# Redesigning a minibinder against a cyclophilin-like domain

The target was a cyclophilin-like domain-containing protein from Microbacteriaceae.

Target sequence: MTSRHTAIDIELPGMHLTGSVDHTPIASSLLALLPLTLQFTDFGAQEKIGRLPAALRISGAPRSSNAPAATIAYYQPAQSLVLYYEDVGTFPGIMPVGWLDEVTGLREITSDFTATIRRAT

Starting minibinder: MNKKKVTWAERVLTFALADRTGLSLNEALDVVRSGEGDPEVKKIFDELVTELFGSYENFLEAVRAQ

Here is the predicted structure of the unmutated complex.
């Protein structure tokens, strides 16, 4: 009885995002931490990044991955969850765990924000 | 051409600099991209460039290669 992905909600001030998280070992370790409340900051006008309270399982995850816009990834060097809203190419330490259904609203946020990430019901 | 994307080399230095100095990630990125900052930050930046890339020239080459 396995699913290929789990739907998630991301709630932040004035905005609700939806997406999905994979069931790879790294993505499942993220799901085990939900619900999470994280403080996100914009980095480089390309991504929102927030430090996780625990490292994710990286055993078997690719050491480098492409992160097109809408990718949800673990950035291992910073122990952080990342919401990409621009294409950033392939980097060491980017480990995709899922995706957002859309990113338009994220581009408009210029300040830090707190978001709650939970499994969708 | 879009000239604002953060390269992997810039990311590595930025996160290391922010960690060592307490700067925000975007403040650290500004230092990494300009090569300028107040003297204490600049000293740490220069140390990190040497440690992670060997030289500032190597860092610049890594940025160009992306």
């Amino acid at each position: 009885m396995t699913s290929r992905h789990t739907a998630i909600d991301i709630e932040l001030p004035g905005m609700h995002l939806t997406g999905s998280v994979d069931h790879t070992p790294i993505a499942s370790s993220l799901l085990a931490l939900l619900p999470l409340t994280l403080q996100f900051t914009d980095f480089g006008a390309q991504e929102k990044i927030g430090r996780l309270p625990a490292a994710l399982r990286i055993s078997g995850a690719p050491r480098s991955s492409n992160a097109p816009a809408a990718t949800i990834a673990y950035y291992q060097p910073a122990q952080s969850l990342v919401l990409y809203y621009e294409d950033v190419g392939t980097f060491p330490g980017i480990m995709p765990v899922g995706w957002l259904d859309e990113v338009t609203g994220l581009r408009e946020i210029t300040s830090d924000f707190t978001a709650t990430i939970r499994r969708a019901t | 051409m879009n000239k604002k994307k953060v390269t992997w080399a810039e990311r590595v230095l930025t996160f290391a600099l922010a960690d060592r100095t307490g700067l925000s990630l975007n403040e650290a990125l500004d230092v990494v991209r300009s090569g300028e900052g107040d003297p204490e930050v600049k000293k740490i930046f220069d140390e990190l460039v040497t440690e992670l890339f060997g030289s500032y020239e190597n860092f610049l080459e890594a940025v160009r290669a992306q």

All structures and outcomes here were computed, so they are plausible predictions that no experiment has checked.

## 1. F15W

The first candidate carried F15W and was predicted to bind more weakly than the starting design. F15, on the binder's first helix, lay against target residues F43, I49, Y75 and A78, a hydrophobic patch well suited to a phenyl ring. With tryptophan there, the binder could not be placed reliably, perhaps because the indole was too large for the space. The starting design remained the current lead.

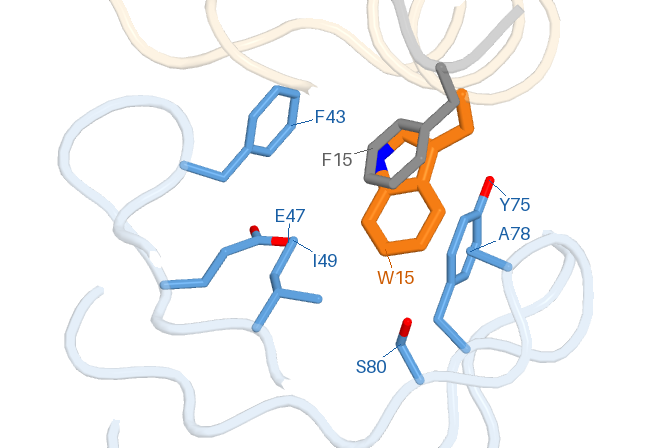
F15W, with the old side chain in gray, the new one in orange and target residues, including F43, I49, Y75 and A78, in blue. These views use one predicted model apiece and draw its polar contacts as dashes; only those that persist from model to model count as bonds in the text.

## 2. N26Y and Q66F

Swapping N26Y and Q66F together also weakened predicted binding, and neither was kept. N26, on the binder's second helix, had hydrogen-bonded to the target backbone at D42 and G44, whereas the terminal Q66 only grazed target F91. No dependable complex emerged. Losing a short amide suited to backbone bonding seemed the likelier cause, but the swaps were not tested separately.

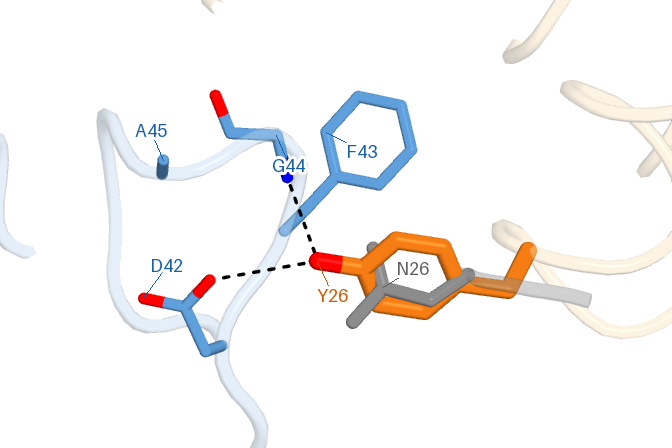
N26Y beside target residues D42, F43, G44 and A45.

## 3. V12S

With V12S, the binder was predicted to bind about as tightly as before. Neither valine nor serine made a persistent target contact from this first-helix position, consistent with the neutral result. The current lead kept its valine.

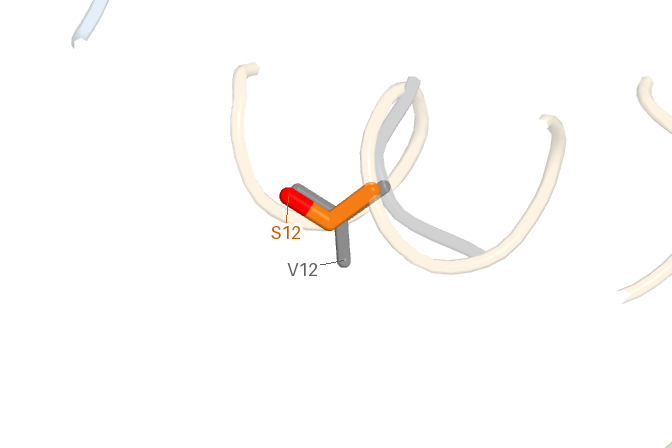
V12S, with no target residue near enough to be drawn.

## 4. L25F and L29A

The candidate combining L25F and L29A was predicted to bind more weakly and was set aside. Both leucines projected from the binder's second helix onto target F43, and the altered binder had no trustworthy placement. Enlarging one side chain while shrinking the other may have spoiled the fit around that ring, though either swap alone could have been responsible.

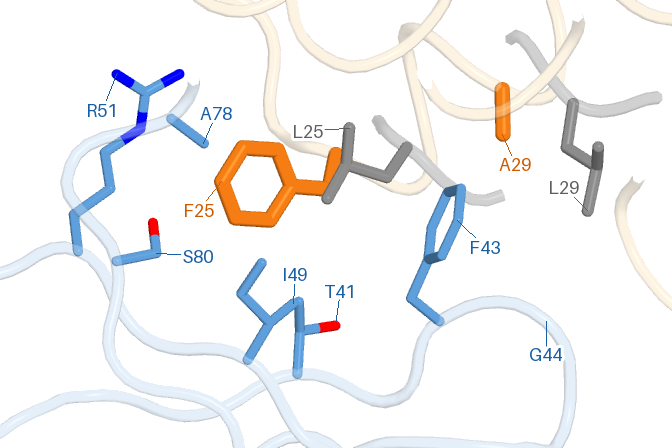
L25F and L29A near target residues including F43, I49 and A78.

## 5. R11Y

R11Y left predicted binding essentially unchanged. On the binder's first helix, arginine had formed a salt bridge with target E47 and leaned on Y75 and F91. Tyrosine retained those aromatic neighbors, added packing against target F43 and E47, and hydrogen-bonded to E47 and Y84. The new contacts may have roughly repaid the lost charge pair. The current lead stayed as it was.

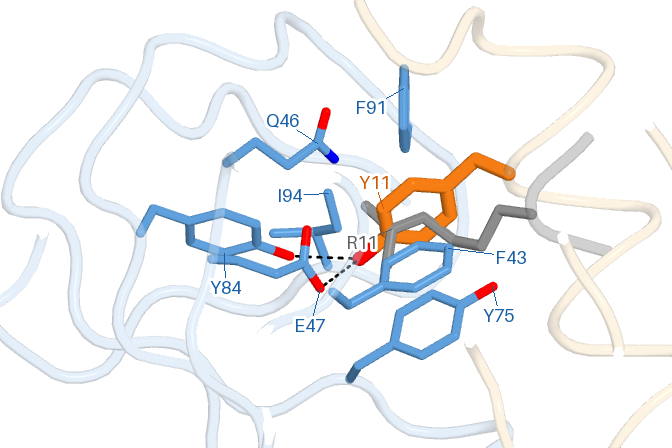
R11Y among target residues including F43, E47, Y75, Y84 and F91.

## 6. F15W and L25H

Pairing F15W with L25H gave a candidate predicted to bind more weakly, and it was dropped. Binder residues F15 and L25 had both rested on target F43, with F15 also reaching I49, Y75 and A78. The new arrangement was too uncertain to interpret. F15W had already been unfavorable alone, so the polar histidine evidently offered no rescue, although its own cost could not be judged.

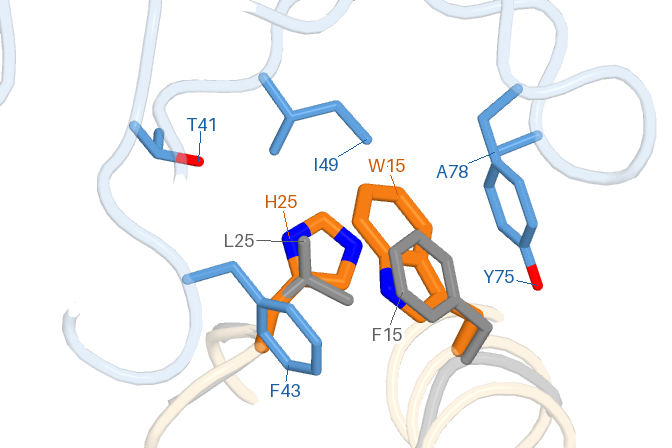
F15W and L25H with target residues T41, F43, I49, Y75 and A78.

## 7. L25G

The single swap L25G was predicted to make the binder hold more weakly. Leucine had covered part of target F43, and without it no convincing docking was found. Glycine offers no side chain to bury and tends to destabilize helices, so either lost packing or a looser second helix could have explained this. L25 was retained.

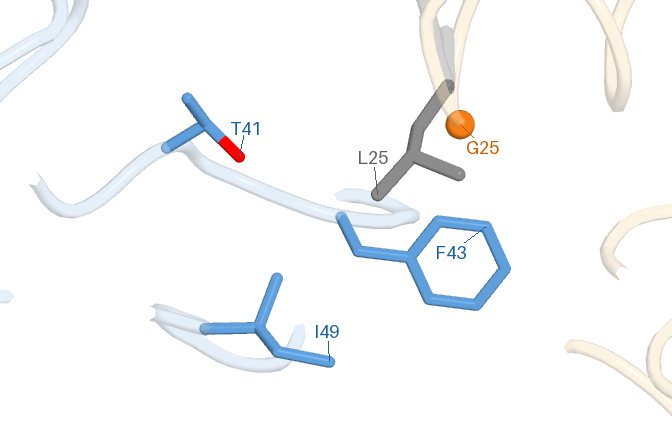
L25G next to target residues T41, F43 and I49.

## 8. M1Q and V6I

A candidate with M1Q and V6I was predicted to bind more tightly and became the current lead. Both swaps lay in the binder's opening loop, where residue 1 had no lasting target contact in either form. V6 had touched target F43 and Q46 and hydrogen-bonded to Q46 through its own backbone; I6 kept only the F43 contact. The longer side chain may have fitted that ring better, but the contacts showed no obvious gain, and a contribution from M1Q could not be excluded.

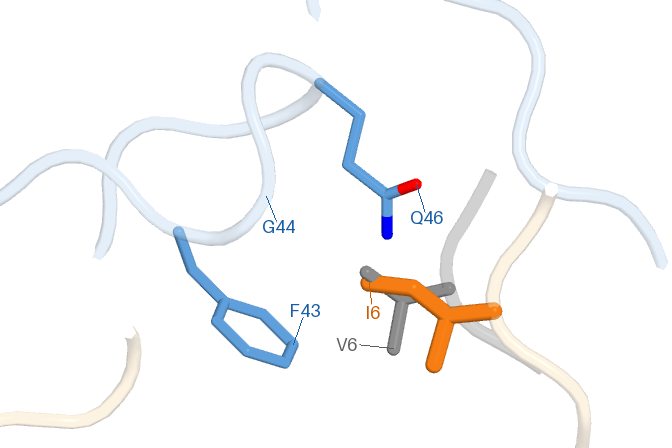
V6I alongside target residues F43, G44 and Q46.

## 9. L29H

Introducing L29H produced a binder predicted to bind far more weakly than the current lead. L29 had sat against target F43, and the histidine version could not be docked with any certainty. A flat, polar imidazole was probably a poor substitute for leucine in the hydrophobic rim around that ring. The swap was discarded.

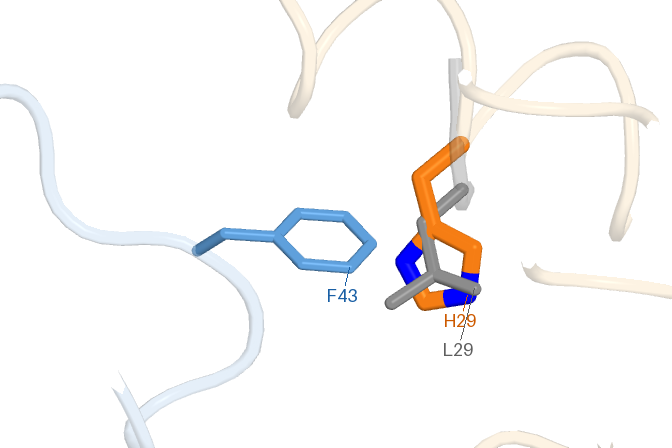
L29H beside target F43.

## 10. R11Y

R11Y was tried again, now alongside Q1 and I6, and this candidate was predicted to bind more tightly. As before, the salt bridge to target E47 gave way to hydrogen bonds with E47 and Y84, while the ring nestled against F43, E47, Y75 and F91. Tyrosine seemed well matched to an aromatic site with a polar edge. These contacts did not explain why the same swap had been neutral earlier, though binder I6 and Y11 both touched target F43 and may have cooperated. Y11 joined the current lead.

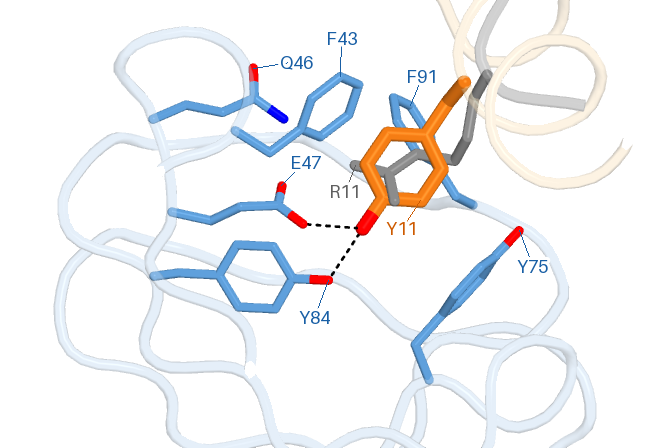
R11Y surrounded by target residues F43, Q46, E47, Y75, Y84 and F91.

## 11. V12S

On this background, V12S tightened predicted binding and was carried forward. Valine and serine each only brushed target Y75, so direct contacts did not account for the gain. The swap had been neutral in the starting design; conceivably, a smaller neighbor mattered only once the binder had tyrosine at position 11.

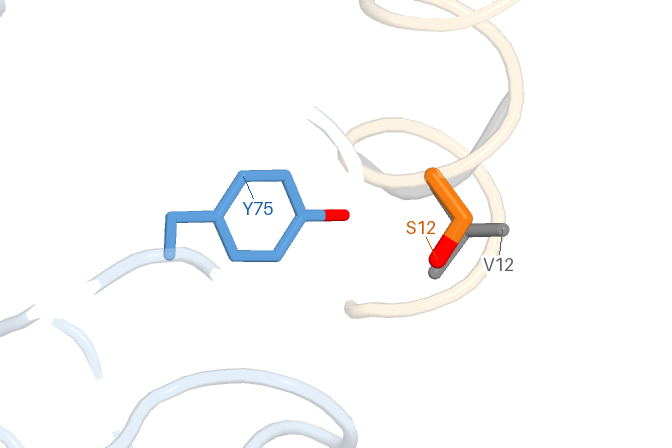
V12S near target Y75.

## 12. Y11W

The Y11W candidate was predicted to bind much more weakly, and tyrosine stayed. Y11 had fitted among target F43, Y75 and F91 while hydrogen-bonding to E47 and Y84, but tryptophan yielded no reliable complex. The indole is bulkier and lacks the hydroxyl, suggesting that aromatic character alone was insufficient without a suitable shape and polar tip.

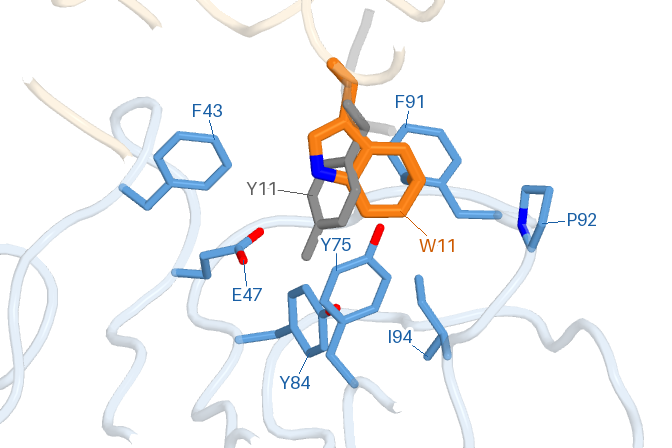
Y11W among target residues including F43, E47, Y75, Y84 and F91.

## 13. S34T and N58A

Together, S34T and N58A made no appreciable difference to predicted binding. These positions, on the binder's second and fourth helices respectively, had no sustained contact with the target before or after, which probably explained the tolerance. Neither swap was adopted.

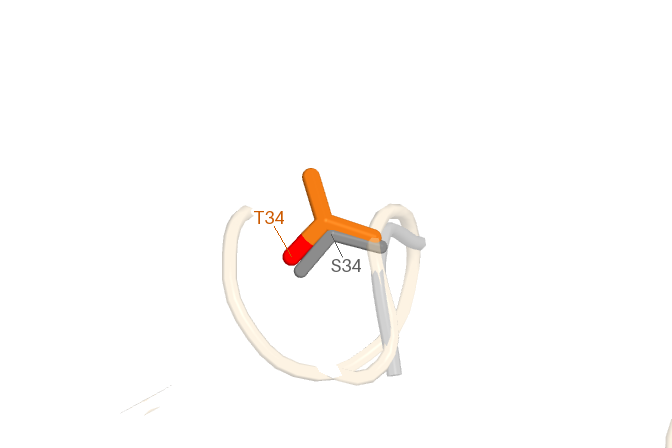
S34T, with no target residue close enough to appear.

## 14. T14I and L25F

With T14I and L25F, the binder was predicted to bind far more weakly, so the current lead stood. T14 and L25 had approached target F43 from the first and second helices, and enlarging both left the binding geometry unresolved. Crowding was a reasonable guess. L25F had now appeared in two unfavorable pairs, but never alone, so the blame could not be assigned.

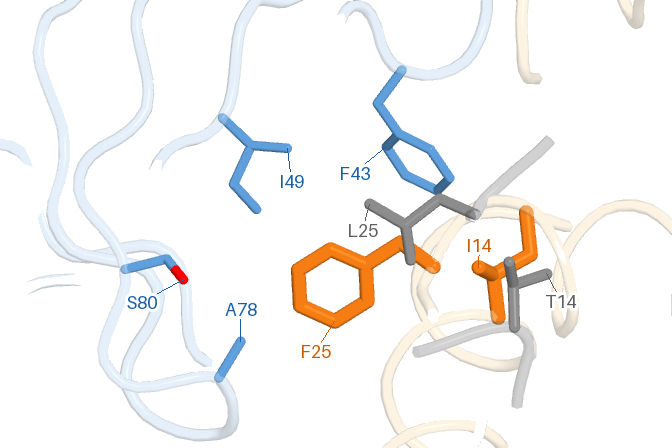
T14I and L25F with target residues F43, I49, A78 and S80.

## 15. W8R

W8R caused a large drop in predicted binding and was rejected. In the current lead, W8 on the first helix lay across target F91 and P92, whose rings make good partners for a broad indole. The arginine version found no well-defined position on the target. A flexible, charged side chain presumably could not replace that flat, largely nonpolar surface.

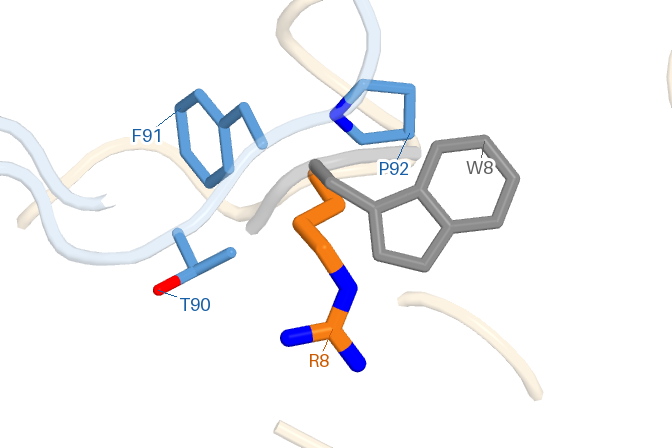
W8R next to target residues T90, F91 and P92.

## 16. I6V and W8Q

The candidate bearing I6V and W8Q was predicted to bind much more weakly. Binder residue 6, valine once more, touched target Q46 in place of F43, while Q8 still lay against target F91 and P92. Glutamine probably covered those rings less effectively than tryptophan, and the lost F43 contact may have added to the cost. The effects could not be separated, and neither swap was kept.

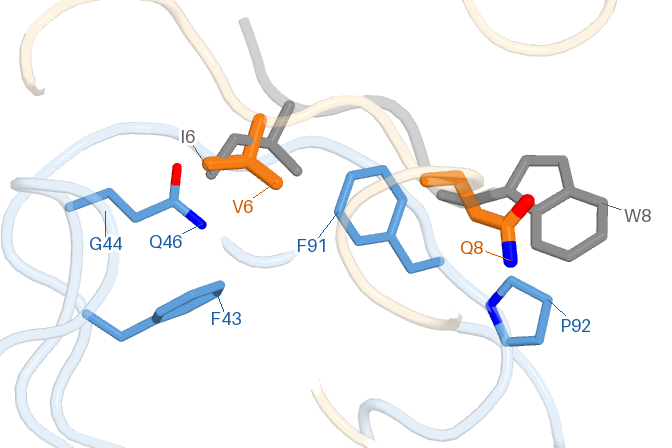
I6V and W8Q with target residues F43, G44, Q46, F91 and P92.

## 17. Y11R

After the reversal Y11R, the binder was predicted to bind far more weakly. Arginine recovered its salt bridge with target E47, hydrogen-bonded to Y75 and rested on Y75 and F91, but gave up tyrosine's contacts with F43 and Y84. In this background, the rigid ring and its hydroxyl appeared to be worth considerably more than the charge pair. Y11 remained.

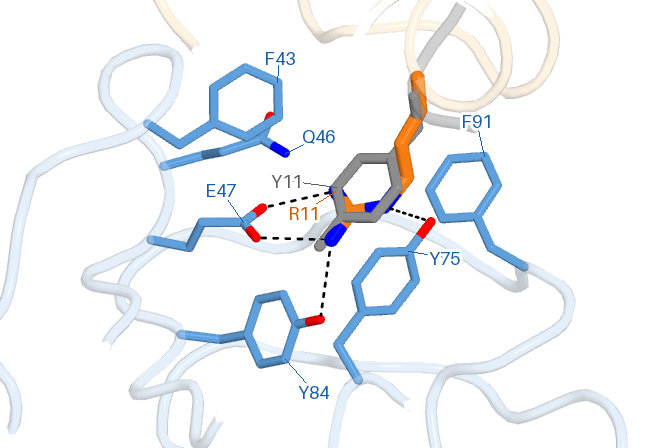
Y11R amid target residues F43, Q46, E47, Y75, Y84 and F91.

## 18. T7I

T7I gave a candidate predicted to bind much more weakly, and it was not adopted. Either residue merely skimmed target F91, but the neighbors changed: binder I6 gained contact with target Q46, and binder W8 lost its contact with target P92. Threonine just before a helix often caps it, so isoleucine may have disturbed the start of the first helix and shifted W8.

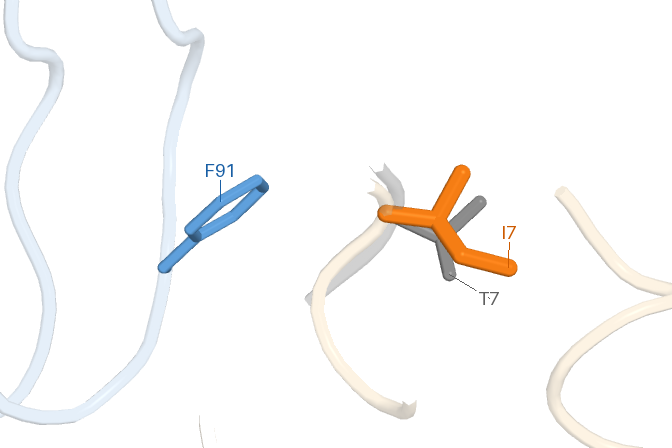
T7I beside target F91.

## The final design and what the target favors

The best design was candidate 11, carrying M1Q, V6I, R11Y and V12S. It was predicted to bind far more tightly than the starting design, and its interface was modelled with confidence.

Final sequence: QNKKKITWAEYSLTFALADRTGLSLNEALDVVRSGEGDPEVKKIFDELVTELFGSYENFLEAVRAQ

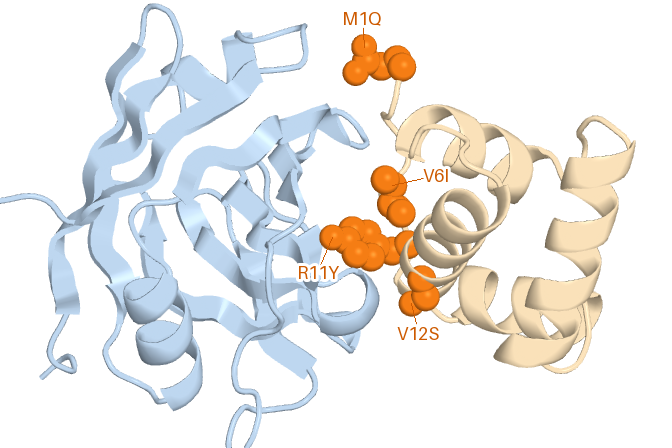
The whole final complex, with the target in pale blue, the binder in pale orange and side chains that differ from the start as orange spheres.

The predictions favored a snug, mostly hydrophobic collar around target F43, formed by binder I6, Y11, T14, F15, L25, N26 and L29. Phenylalanine suited position 15, where it also met target I49, Y75 and A78, and leucine suited positions 25 and 29. Asparagine at 26 supplied hydrogen bonds to the target backbone at D42 and G44. The preferences for I6, T14 and N26 rested only on paired swaps.

Around target F91, the predictions favored tryptophan at binder position 8, also covering target P92, and tyrosine at 11, hydrogen-bonding to target E47 and Y84. Threonine at 7 and serine at 12 were preferred despite little direct contact. Y11 and S12 helped only after other changes, so a neutral swap could be worth revisiting.

The changes to avoid, by these predictions, were tryptophan at 11 or 15, glycine at 25, histidine at 29, arginine at 8, isoleucine at 7 and, in the final background, a return to arginine at 11. Close fit with well-placed hydrogen bonds appeared to serve this target better than added bulk or charge.